Client: My target is Protein C10 from Ditrysia, possibly just one domain of it: MASLQSVTVDQVRLILTEIIEALESPDYAPKLDEAKEAAGNEMLKMMQIVFPMVVQIEMETIKRHGFINSREGIVQFTQLVREMERADTEVARLHSQVRAHYLPPVSISSTVDTSL

The starting design is a 67-residue minibinder: SSLEEAAEAFRREIRRRARRAGAEEGEEEVEAEVERQLARFLEEIEREGPDSPEAFYFLLFMAELLR

Predicted complex (target, then binder):
Amino acid sequence: MASLQSVTVDQVRLILTEIIEALESPDYAPKLDEAKEAAGNEMLKMMQIVFPMVVQIEMETIKRHGFINSREGIVQFTQLVREMERADTEVARLHSQVRAHYLPPVSISSTVDTSL
Amino acid sequence: SSLEEAAEAFRREIRRRARRAGAEEGEEEVEAEVERQLARFLEEIEREGPDSPEAFYFLLFMAELLR
């Protein structure tokens, strides 16, 4: 169903959750981990090897939720997520979890604790 | 321009990774690695051209960097 109807925030949250679950599944996580190891510290290899694997999972997931099964579909989904994350912190948190598979977050240990 | 912004985001991310991986390296070595990786990246994108499958993934990837 290639609907142009508006997609809700709850639907985007569900889709992102399903993407994360697929990326971390027993069937896929080892392949993704191997790709990450092969990329090492090389951003070019991350883009050429790891990122397409993540995008493929995204495209397969959004297809089940009515997006067009094409490059146009993933572009539309990505733009929608970027719009919604500005207003919804859960969408932003979930998007960051997906992004972390090819662009690892900066460590949060940058806080200076004065623990005695 | 958006390309210049993307290049800066790329440099920032490479720098972050290089410092995590090789904390004992000096600042000049980190910056040399940053420029090496950026040059390789741009060279590959130029080689592939705007209509290649890689160009599509490049644009999506850069959009995530600029987030």
């Amino acid at each position: 169903m290639a609907s142009l109807q508006s997609v809700t925030v709850d639907q985007v949250r569900l889709i992102l959750t399903e993407i994360i679950e697929a990326l971390e599944s027993p069937d896929y996580a080892p392949k993704l981990d191997e790709a990450k190891e092969a990329a090492g510290n090389e951003m070019l290899k991350m883009m050429q090897i790891v990122f397409p694997m993540v995008v493929q999972i995204e495209m397969e997931t959004i297809k089940r939720h009515g997006f067009i099964n094409s490059r146009e579909g993933i572009v539309q989904f990505t733009q929608l997520v970027r719009e919604m994350e500005r207003a919804d912190t859960e969408v932003a948190r979930l998007h960051s979890q997906v992004r972390a598979h090819y662009l690892p977050p900066v460590s949060i240990s940058s806080t200076v604790d004065t623990s005695l | 321009s958006s390309l210049e912004e993307a290049a800066e985001a790329f440099r920032r991310e490479i720098r972050r990774r290089a410092r995590r991986a090789g904390a004992e390296e000096g600042e000049e070595e980190v910056e040399a690695e940053v420029e090496r990786q950026l040059a390789r990246f741009l060279e590959e994108i130029e080689r592939e051209g705007p209509d290649s499958p890689e160009a599509f993934y490049f644009l999506l990837f850069m959009a995530e960097l600029l987030r």

How does it sit?

Consultant: All structures and binding outcomes here come from computation rather than measurement. The binder has three helices, and helix 3 makes most of the contacts. Its F56, Y57, F58, L60 and F61 cover a largely hydrophobic target surface including M47, F51, V55 and I74, while its E64 hydrogen-bonds to target H95 and Y102. Helix 1 leans on target M43, and helix 2 on L44.

Client: What does R17M/F56E do?

Consultant: This variant is expected to be a much weaker binder. Originally, binder R17 hydrogen-bonds to the target's Y102 backbone, and binder F56 rests against target R71 and I74. Methionine cannot donate that bond, and glutamate suits hydrophobic packing poorly. Either could matter, but the variant has no reliable pose to inspect.

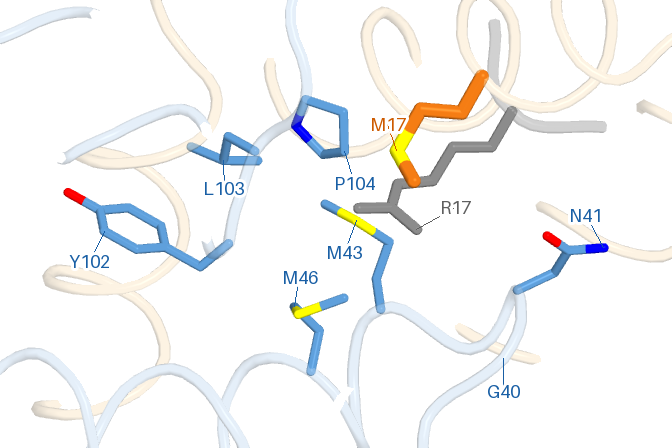
R17M is overlaid on the earlier pose near target M43, Y102 and P104, with the old side chain gray, the new one orange and target residues blue. In every panel, a dashed line is a polar contact in that particular model; the text goes by what most predictions agree on, which may be fewer bonds.

Client: And F10K/I14V?

Consultant: The predicted effect is strongly negative. Both original helix 1 residues touch target M43, and the variant cannot be placed with confidence. Adding a charge and shortening its neighbor probably spoils the nonpolar cover around that methionine.

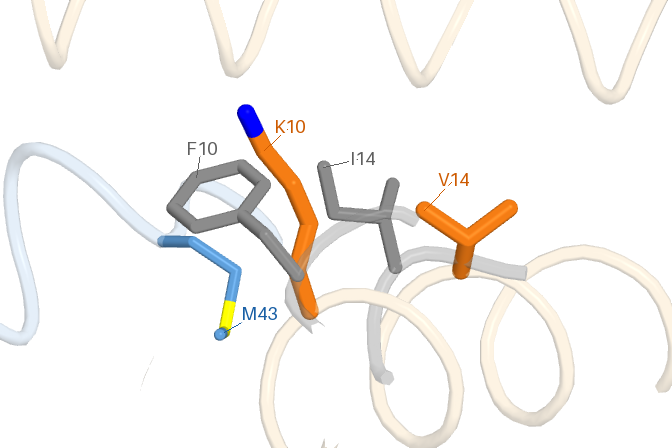
F10K/I14V is overlaid on the earlier pose beside target M43.

Client: What about R20E/Y57F?

Consultant: Predicted binding is about unchanged. Binder position 20 only grazes the target either way. At 57, phenylalanine keeps tyrosine's contacts with target F51, P52 and V55, suggesting that the ring matters more than the hydroxyl here.

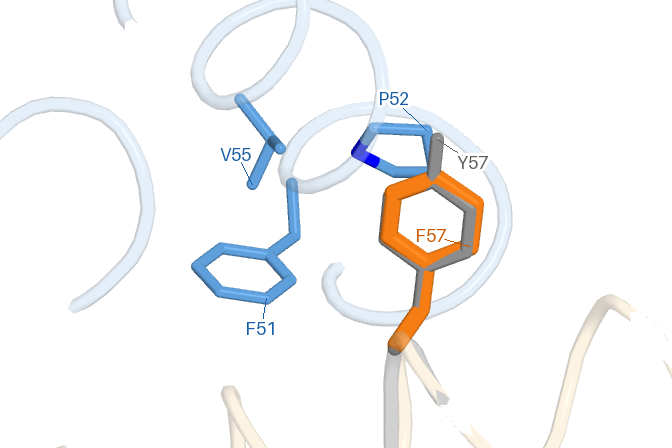
Y57F is shown with target F51, P52 and V55.

Client: How does F56Q/A63D fare?

Consultant: It is expected to be a weaker binder. Binder Q56 hydrogen-bonds to target R71 but loses the ring's contact with I74. Binder D63 forms a salt bridge to target R82, replacing a backbone hydrogen bond. The new polar contacts apparently fail to repay the lost packing.

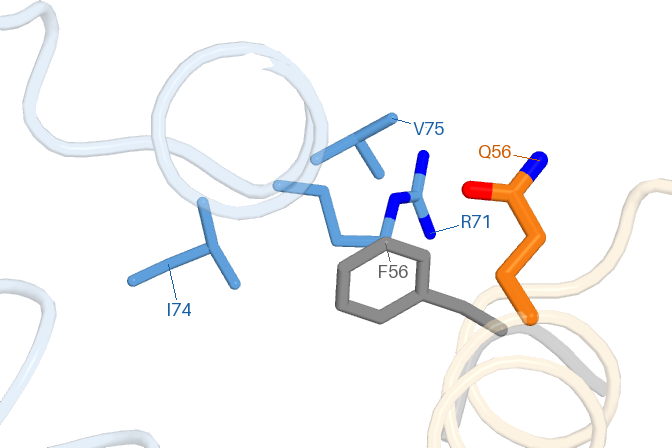
F56Q appears beside target R71, I74 and V75.

Client: What happens with A18L/V34F?

Consultant: The predicted effect is positive, and this replaces the starting design as the current lead. Neither position, in helices 1 and 2 respectively, steadily touches the target before or after. However, the pose shifts: binder F41 gains target Q48, binder D51 gains a backbone hydrogen bond with target R71, and binder E33 leaves the like-charged target E42. Binder E13 loses its contacts. The larger side chains may reshape the bundle's packing.

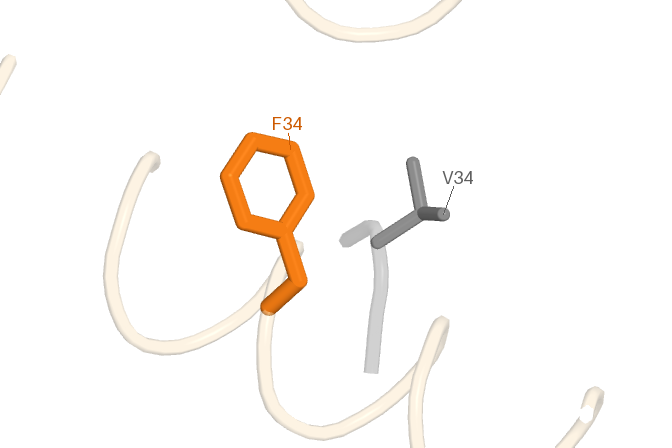
V34F is shown with the old binder overlaid on the new pose and no target residue nearby.

Client: Suppose we add R16E/V30L?

Consultant: The predicted effect is neutral, so neither is kept. Both binder positions lack steady target contacts, with old or new side chains.

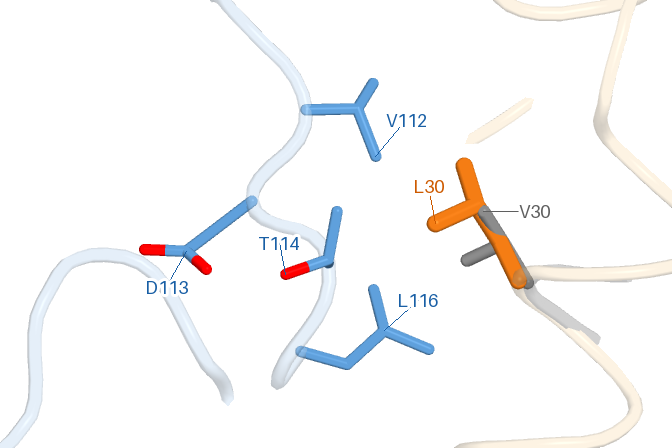
V30L is drawn with target V112, D113, T114 and L116.

Client: And E5R/Q37E?

Consultant: Expected binding stays level with the current lead. Binder position 5 is off the interface. Binder E37 packs against target L44, which glutamine only brushed, but puts a negative charge near target E42, so the effects may cancel.

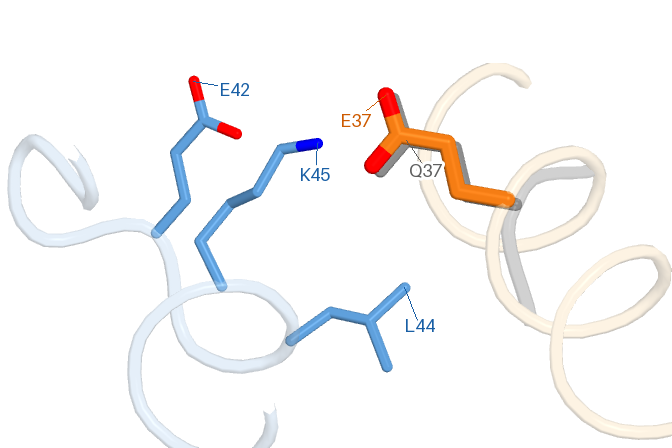
Q37E appears with target E42, L44 and K45.

Client: What about E5R/E43R?

Consultant: No appreciable change is predicted. Neither binder position engages the target with either charge. Binder E64 loses its contact with target F51 and its hydrogen bond to Y102, apparently at little cost.

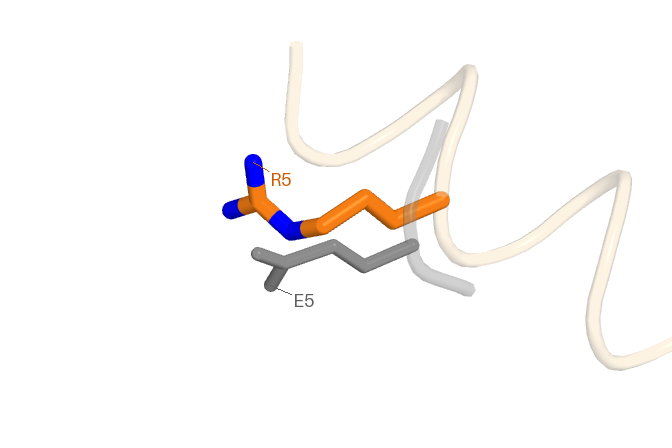
E5R is shown with no target residue close enough to draw.

Client: How about V30L/A39S?

Consultant: This is expected to be a stronger binder and becomes the current lead. Neither helix 2 position has a steady target contact before or after, so contacts don't explain the gain. V30L was neutral alongside R16E, but that doesn't isolate A39S as the cause.

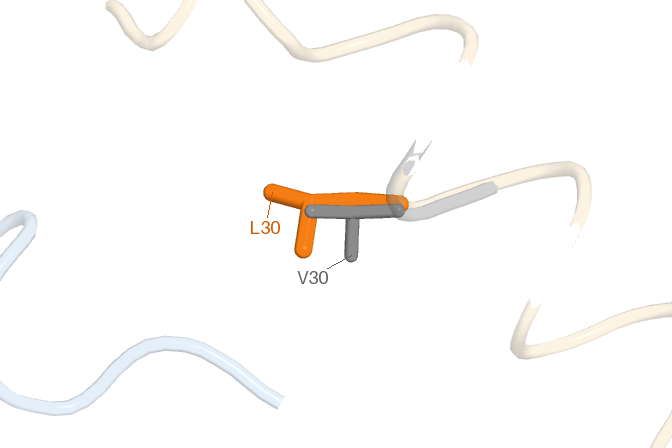
V30L is shown without any nearby target residue.

Client: What does F34K/S52N do?

Consultant: It has a large negative predicted effect. Binder F34 only brushes target L44, whereas K34 forms a salt bridge with target E42. Binder loop position 52 grazes target R71 either way. Losing the ring may undermine the binder's own packing, though the loop mutation could also contribute.

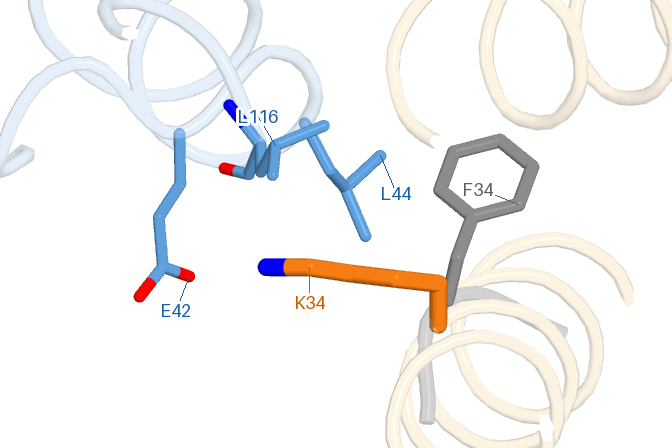
F34K is drawn with target E42, L44 and L116.

Client: And R17L/F56Y?

Consultant: A much weaker binder is expected. In the current lead, R17 lies against target M43 and L116, and F56 against target R71, I74 and V75. No dependable pose emerges for the variant. Leucine has less reach, and tyrosine's hydroxyl may be awkward in that mostly nonpolar site, but their effects can't be separated.

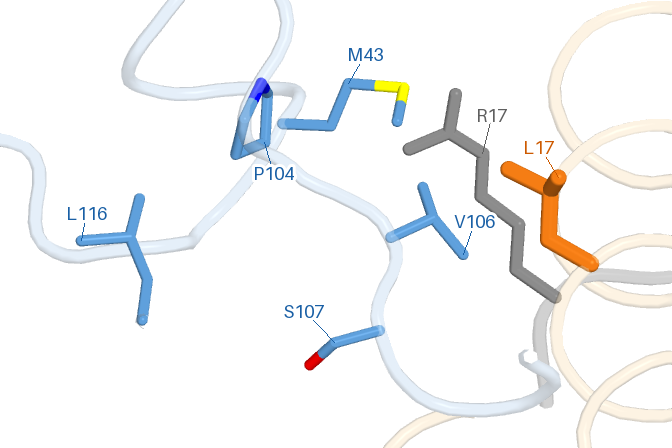
R17L appears near target M43, P104 and L116.

Client: What about F10I/F56A?

Consultant: The effect on predicted binding is sharply negative. Binder F10 normally covers target M43 and L44, while binder F56 covers the patch around target I74. Removing both rings plausibly strips packing from two separate places, although the variant's pose is too uncertain to confirm that.

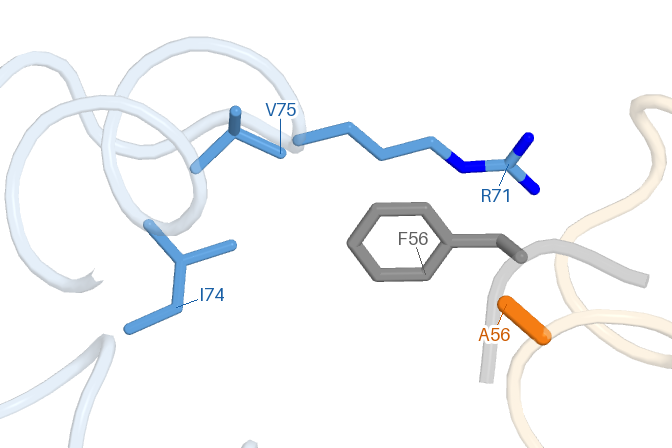
F56A is overlaid on the earlier pose beside target R71, I74 and V75.

Client: How does R20E/E64A compare?

Consultant: It is expected to bind more weakly. Binder E64 hydrogen-bonds to target H95 and Y102 and pairs with R99's positive charge; alanine keeps only a backbone bond to R99. Binder R67 also loses its salt bridge to target E85. Binder position 20 has no steady contact, and R20E was tolerated in an earlier pair, making E64A the likelier cause.

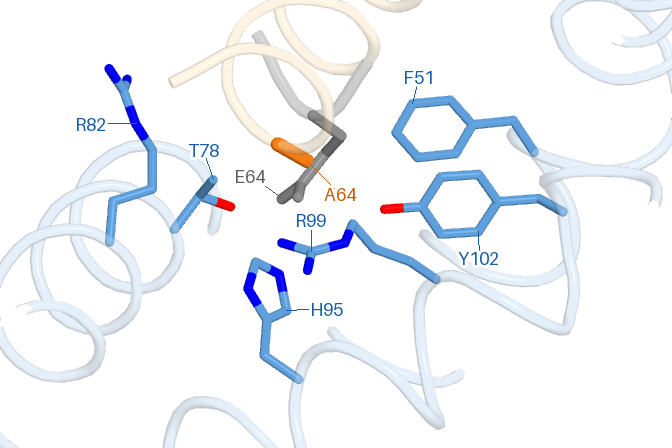
E64A is shown among target F51, H95, R99 and Y102.

Client: What happens with L3I/M62V?

Consultant: The predicted effect is positive, making this the current lead. These binder positions, in helices 1 and 3, make no steady target contact in either form. Both stay hydrophobic but change shape, so internal packing may improve; the interface offers no explanation.

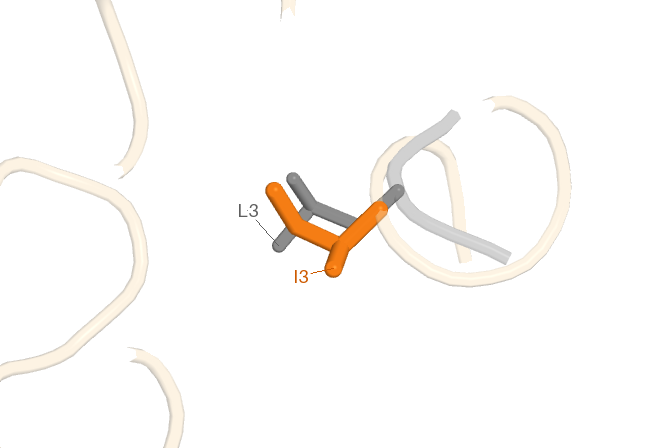
L3I is shown with no target residue in range.

Client: And P53H/F58V?

Consultant: That is expected to be a far weaker binder. In helix 3, P53 skims target R71 and F58 presses on target M47. The variant has no trustworthy pose. Valine may be too short to reach M47, and replacing proline may disturb the start of the helix.

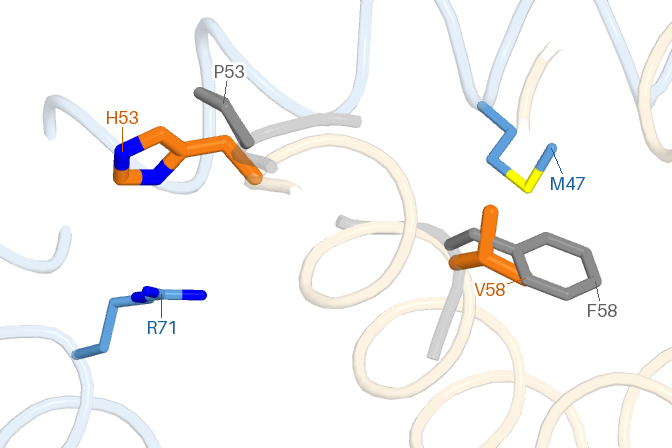
P53H/F58V is drawn with target M47 and R71.

Client: What about A21R/D51N?

Consultant: Its predicted effect is negative. Binder A21 lightly touches target S109 and S110, while arginine finds no steady partner. Binder N51 keeps the backbone bond with target R71 but lacks aspartate's complementary charge, and binder Y57 loses a hydrogen bond to target Q56. Either loss might contribute.

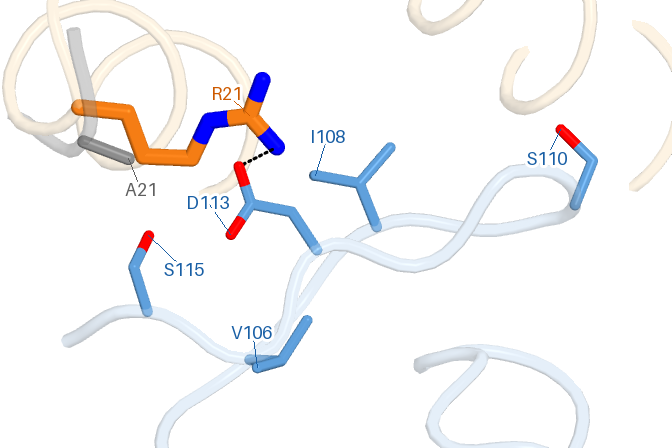
A21R appears near target V106, I108, S110 and D113.

Client: How does F10W/F56L fare?

Consultant: Much weaker binding is predicted, and the variant cannot be confidently positioned. Tryptophan may crowd target M43 and L44, where binder F10 fits, while leucine may cover target R71, I74 and V75 less well than a flat ring.

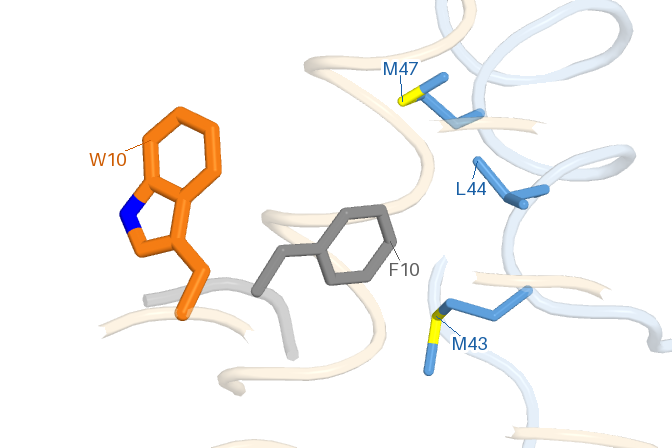
F10W is overlaid on the earlier pose near target M43, L44 and M47.

Client: Which design comes out best overall?

Consultant: The one carrying L3I/A18L/V30L/V34F/A39S/M62V, which has a confidently modelled interface and is expected to be a much stronger binder than the start: SSIEEAAEAFRREIRRRLRRAGAEEGEEELEAEFERQLSRFLEEIEREGPDSPEAFYFLLFVAELLR

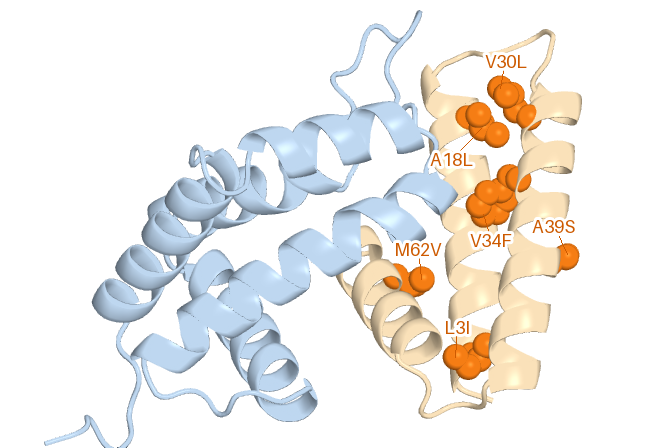
The whole final complex shows the target in pale blue, the binder in pale orange and side chains differing from the start as orange spheres.

Client: So what does this target want from a binder?

Consultant: The predictions favor a broad hydrophobic face with polar contacts at its edges. On binder helix 3, that means phenylalanine at 56 against target R71, I74 and V75, and an aromatic ring at 57, with L60, against target F51 and V55. Binder F58, F61 and L65 together cover target M43, M47 and L103. Binder F10, I14 and R17 surround target M43, while binder F34, L38 and F41 meet target L44, M47 and Q48. Glutamate is favored at binder 64, facing target H95, R99 and Y102, and possibly aspartate at 51, near target R71.

The predictions argue against resizing the contacting phenylalanines or trading hydrophobic side chains for charged ones, even when a salt bridge results. Every predicted gain comes from positions without steady target contact when mutated, so preserving the face while adjusting the packing behind it looks most promising. Because the mutations come in pairs, each single-residue preference remains an inference.